Designing a minibinder against a bacterial transcriptional activator domain

The target is a protein from Actinomycetota that contains a bacterial transcriptional activator domain; the sequence shown may be just one domain of it. The site is a largely helical surface with a strand and loops at its edge, where hydrophobic patches lie among many arginines.

Target sequence: MPYECCHCLVATRTQTTDEHFPVQSIATLCSPTLQHVELEVRLLGDIRVVAGASTVTGADLPGPIGRHLLTRLVIDPFPVSRTRLVDDIWGGKAPRSVDSVLNATLSRLRTALDELDLDGRELISSSGGSVNFKRPKGTVVDVELAHHHIDFALRDLRTGDHREAARRASIAYSISRRPLLTGIEREWLDIERDRMHHVERRSLGLLADVSFSSREFDMAVQLGRELVRIAPYDERAHRNLMNALRASGNPSGAAKVERDFTDRLNADLGVAPSPDFFVPLTPSS

The starting binder, 66 residues long: MSEKEKARKELKELLEKIKKKKKKGSKKGLFDIWQMLLSIYDKYQDSLKYEELFELFDEAIDVVFD

Every structure and binding outcome here is computed, and none is measured. Each step alters the binder and is compared with the incumbent, the best design so far.

Step 1. What happens with tyrosine in place of Lys49 and lysine in place of Tyr50? Result: the variant is expected to be a weaker binder. Loop residue Lys49 hydrogen-bonds to the target's Gly52 backbone, while Tyr50, in helix 3, rests on target Glu40, Arg42, Val140 and Leu145. Neither replacement holds a steady contact, and the pose shifts. Lysine probably suits this partly hydrophobic patch poorly, though either change could be responsible.

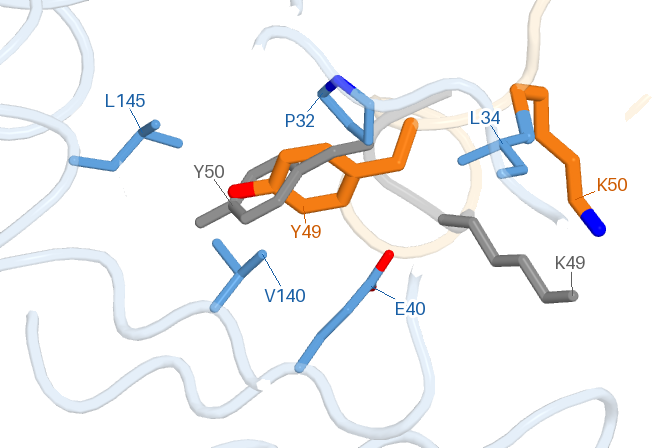
Tyr49 and Lys50 near target Glu40, Val140 and Leu145, with the old binder overlaid on the new pose, old side chains gray, new ones orange and target residues blue. Dashes in these pictures mark polar contacts in a single prediction; a bond that most other predictions lack is treated as absent in the text.

Step 2. What about histidine in place of Gln45 and arginine in place of Lys49? Result: predicted binding is about the same, so the incumbent stays. His45 still lies against target Arg178 but loses glutamine's hydrogen bond to it, while Arg49 adds a salt bridge to target Glu40. The two effects may cancel.

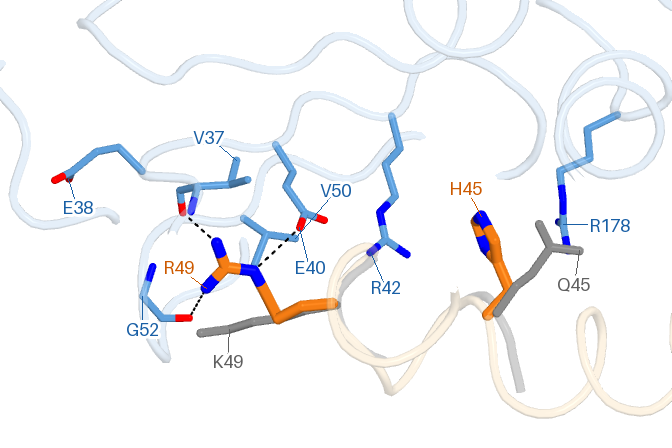
His45 and Arg49 with target Glu40, Arg42, Gly52 and Arg178.

Step 3. How does the binder fare with threonine in place of Phe31 and leucine in place of Phe54? Result: a large predicted loss. Phe31, in helix 2, covers target Met219, Gln222 and Leu223; threonine makes only a backbone hydrogen bond with Gln222. In helix 3, Leu54 keeps target Ile171 but lets go of Leu145. Both smaller side chains plausibly leave hydrophobic surface uncovered.

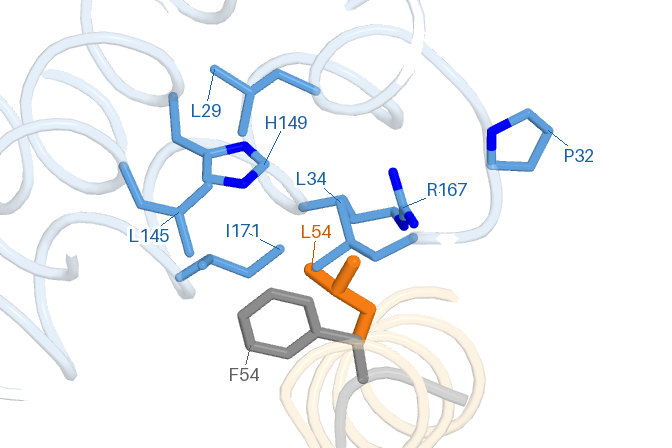
Leu54 replacing phenylalanine near target Leu145 and Ile171.

Step 4. What does glutamate in place of Ile61 do? Result: the modelled interface deteriorates. Ile61, in helix 3, sits against target Arg167 and Ser170. Glutamate keeps only Arg167 and forms no salt bridge with it, suggesting that nonpolar packing is worth more here than a complementary charge.

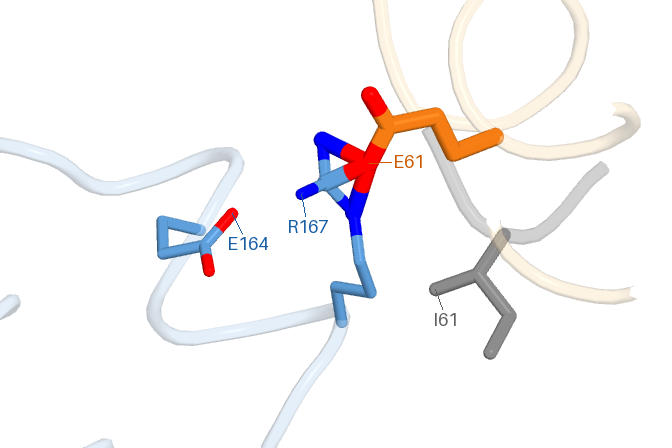
Glu61 near target Glu164 and Arg167, with the old binder overlaid on the new pose.

Step 5. And valine in place of Asp42, with arginine in place of Ile61? Result: the design is far less likely to bind, by the model. No reliable pose emerges, so any explanation is inference. Valine cannot keep Asp42's salt bridge to target Arg177, and Arg61 would bring positive charge close to target Arg163 and Arg167.

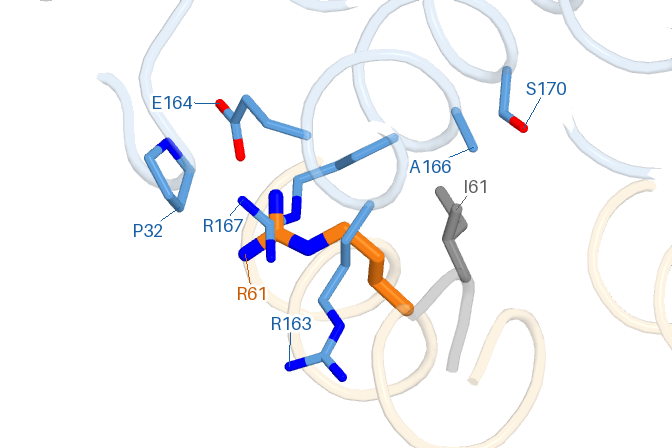
Arg61 near target Arg163, Arg167 and Ser170, with the variant overlaid on the earlier pose.

Step 6. What follows from leucine in place of Phe31 and aspartate in place of Glu51? Result: the variant underperforms in silico by a wide margin. Leu31 touches target Gln222 but no longer Met219 or Leu223. Position 51 only grazes the target before and after, making the missing ring the likelier, though unproven, cause.

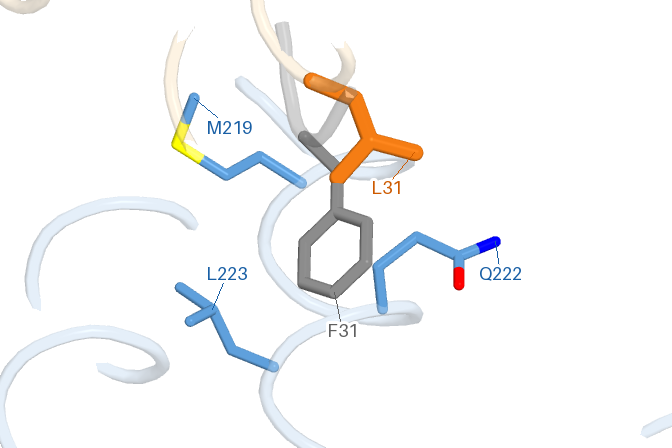
Leu31 beside target Met219, Gln222 and Leu223.

Step 7. Does lysine in place of Asp32 matter? Result: predicted binding hardly moves, and the incumbent stands. Asp32, in helix 2, merely brushes target Gln222, and lysine finds no lasting partner. Charge reversal seems tolerated at this fringe.

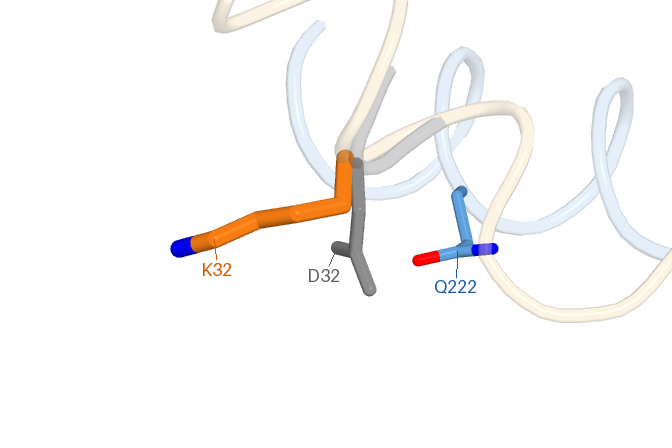
Lys32 near target Gln222.

Step 8. What about asparagine in place of Asp42 and glutamine in place of Asp46? Result: a predicted loss. Asn42 trades the salt bridge with target Arg177 for a hydrogen bond to Ser174. In the loop, Gln46 turns a like-charge encounter with the target's own Asp46 into a hydrogen bond, but gives up the salt bridge to target Arg178. Neutral amides apparently cannot repay the lost charge pairs.

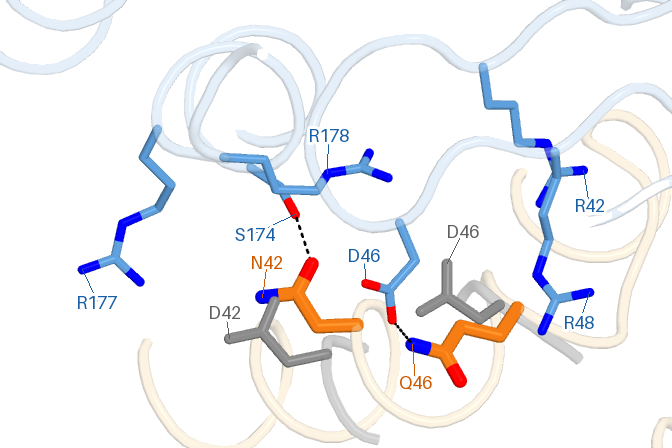
Asn42 and Gln46 with target Asp46, Ser174, Arg177 and Arg178.

Step 9. What comes of methionine in place of Phe31 and glycine in place of Phe54? Result: this is expected to be a much weaker binder. Met31 retains only target Gln222, and Gly54 abandons target Leu145 and Ile171. Glycine may also loosen helix 3, and the effects cannot be separated.

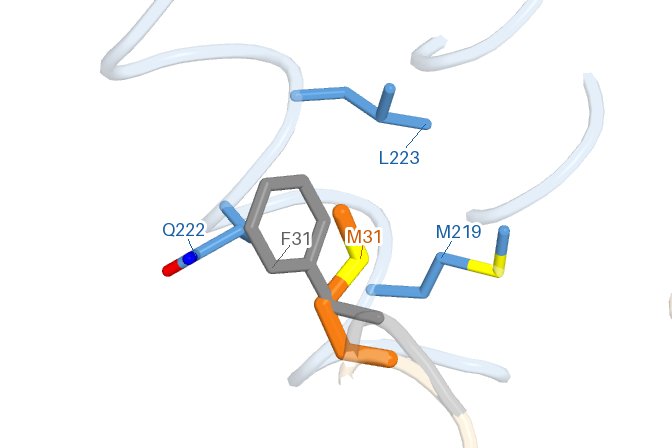
Met31 beside target Met219, Gln222 and Leu223.

Step 10. How about tyrosine in place of Phe31 and phenylalanine in place of Ile61? Result: the modelled interface improves, and this becomes the incumbent. Tyr31 still covers target Met219, Gln222 and Leu223, and Phe61 still meets Arg167 and Ser170. With partners unchanged, the contacts do not explain the gain. A broader side chain at 61 may pack better, but neither change can claim the credit alone.

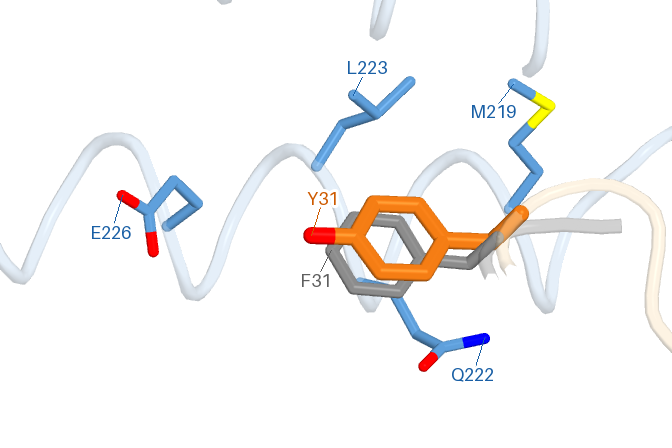
Tyr31 with target Met219, Gln222, Leu223 and Glu226.

Step 11. What does tryptophan in place of Tyr31 bring? Result: it underperforms the incumbent in silico. Tryptophan meets the same target residues, while helix 3 contacts rearrange: binder Phe57 gains target Ser170 and Ile171, and binder Phe65 leaves target Met219. The larger ring may fit less well, but the contacts give no clear reason.

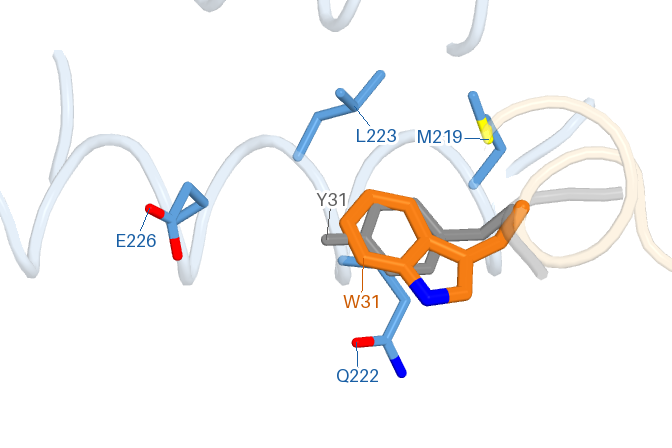
Trp31 with target Met219, Gln222, Leu223 and Glu226.

Step 12. And tryptophan in place of Asp58? Result: the model finds little difference, so the change is not kept. This helix 3 position exchanges a salt bridge with target Arg167 for packing against Pro32, Arg167, Arg168 and Ile171. The added surface perhaps just offsets the lost charge pair.

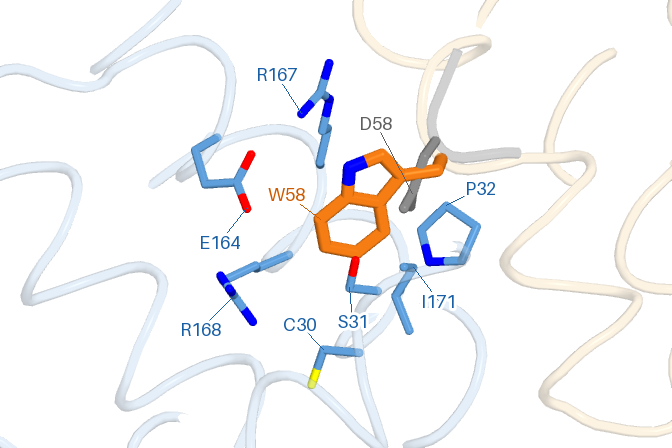
Trp58 among target Pro32, Arg167, Arg168 and Ile171.

Step 13. What happens with proline in place of Lys49? Result: a predicted gain, and a new incumbent that also carries Tyr31 and Phe61. The hydrogen bond to target Gly52 disappears, and proline only skims target Glu40 and Arg42. Further along, binder Phe54 picks up target Ile175 and binder Phe57 reaches Ser170 and Ile171, although binder Phe65 leaves Met219. Proline may stiffen the loop entering helix 3, helping to seat that helix.

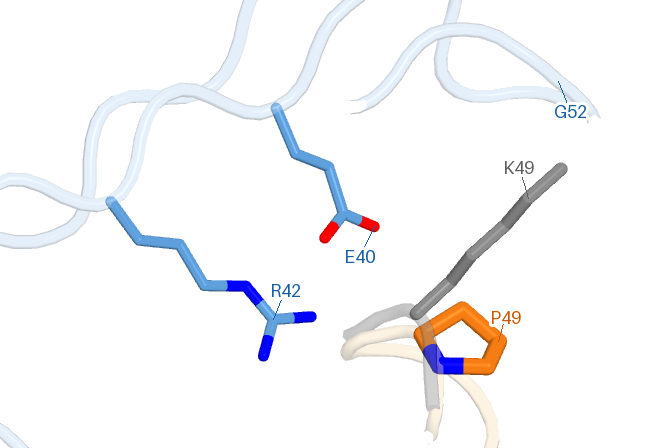
Pro49 near target Glu40, Arg42 and Gly52.

Step 14. What about phenylalanine in place of Gln45 and leucine in place of Tyr50? Result: the modelled interface deteriorates sharply. Phe45, at the end of helix 2, keeps glutamine's partners, target Arg42 and Arg178. Leu50 holds target Glu40 and Arg42 but loses Asp142 and Leu145. Its shorter reach is a plausible cause, though Phe45 may contribute.

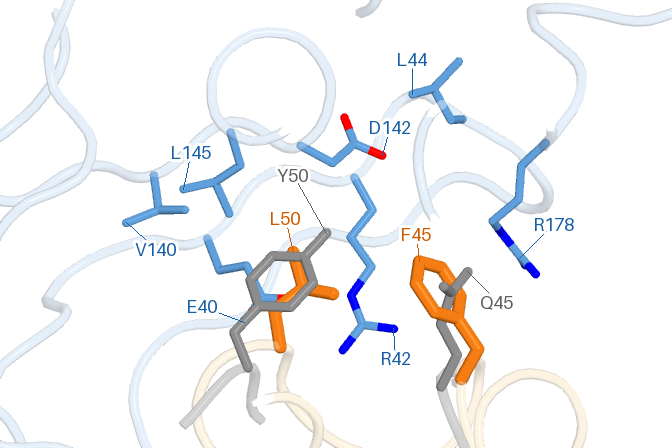
Phe45 and Leu50 with target Glu40, Arg42, Asp142, Leu145 and Arg178.

Step 15. What follows from threonine in place of Leu14 and asparagine in place of Leu56? Result: by the model, binding becomes far less likely. These positions, in helices 1 and 3, have no steady target contact before or after, so direct contacts cannot explain it. The leucines probably support the binder's own fold, which polar replacements would weaken.

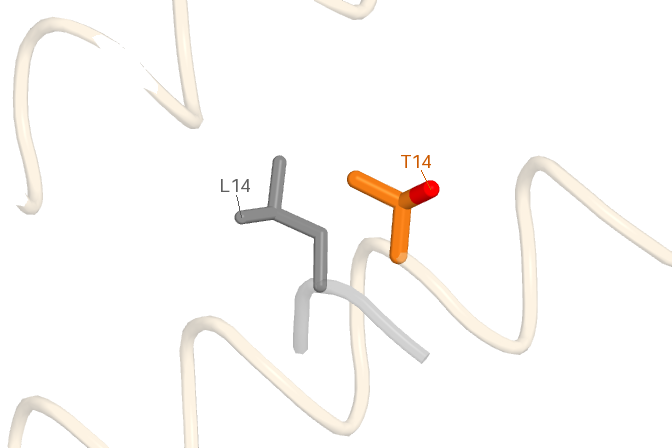
Thr14 and Asn56, with the old binder overlaid on the new pose and no target residue near enough to draw.

The best design overall comes from step 13. It carries Tyr31, Pro49 and Phe61 and is expected to be a much stronger binder than the start.

Final sequence: MSEKEKARKELKELLEKIKKKKKKGSKKGLYDIWQMLLSIYDKYQDSLPYEELFELFDEAFDVVFD

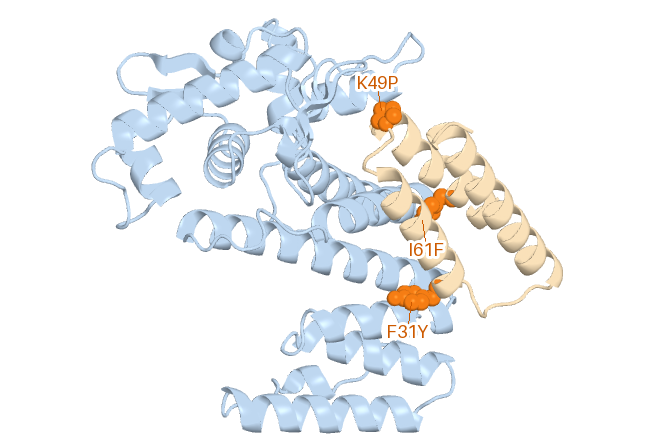
The final complex, target pale blue and binder pale orange, with side chains that differ from the start as orange spheres.

The predictions favor an aromatic binder face: tyrosine or phenylalanine at 31 over target Met219 and Leu223, Tyr50 reaching Leu145, Phe54 on Leu145 and Ile171, and Phe61 against Arg167 and Ser170. Binder Trp34, never varied, adds packing on target Tyr173 and Leu207. They also favor keeping aspartates at binder positions 42 and 46 to pair with target Arg177 and Arg178, and proline at 49. Positions 32 and 58 tolerate the changes tried.

The predictions count against tryptophan at 31 and glutamate at 61. Less certainly, since these changes come in pairs, they discourage nonaromatic residues at 31, 50 and 54, arginine at 61, and polar replacements for Leu14 and Leu56.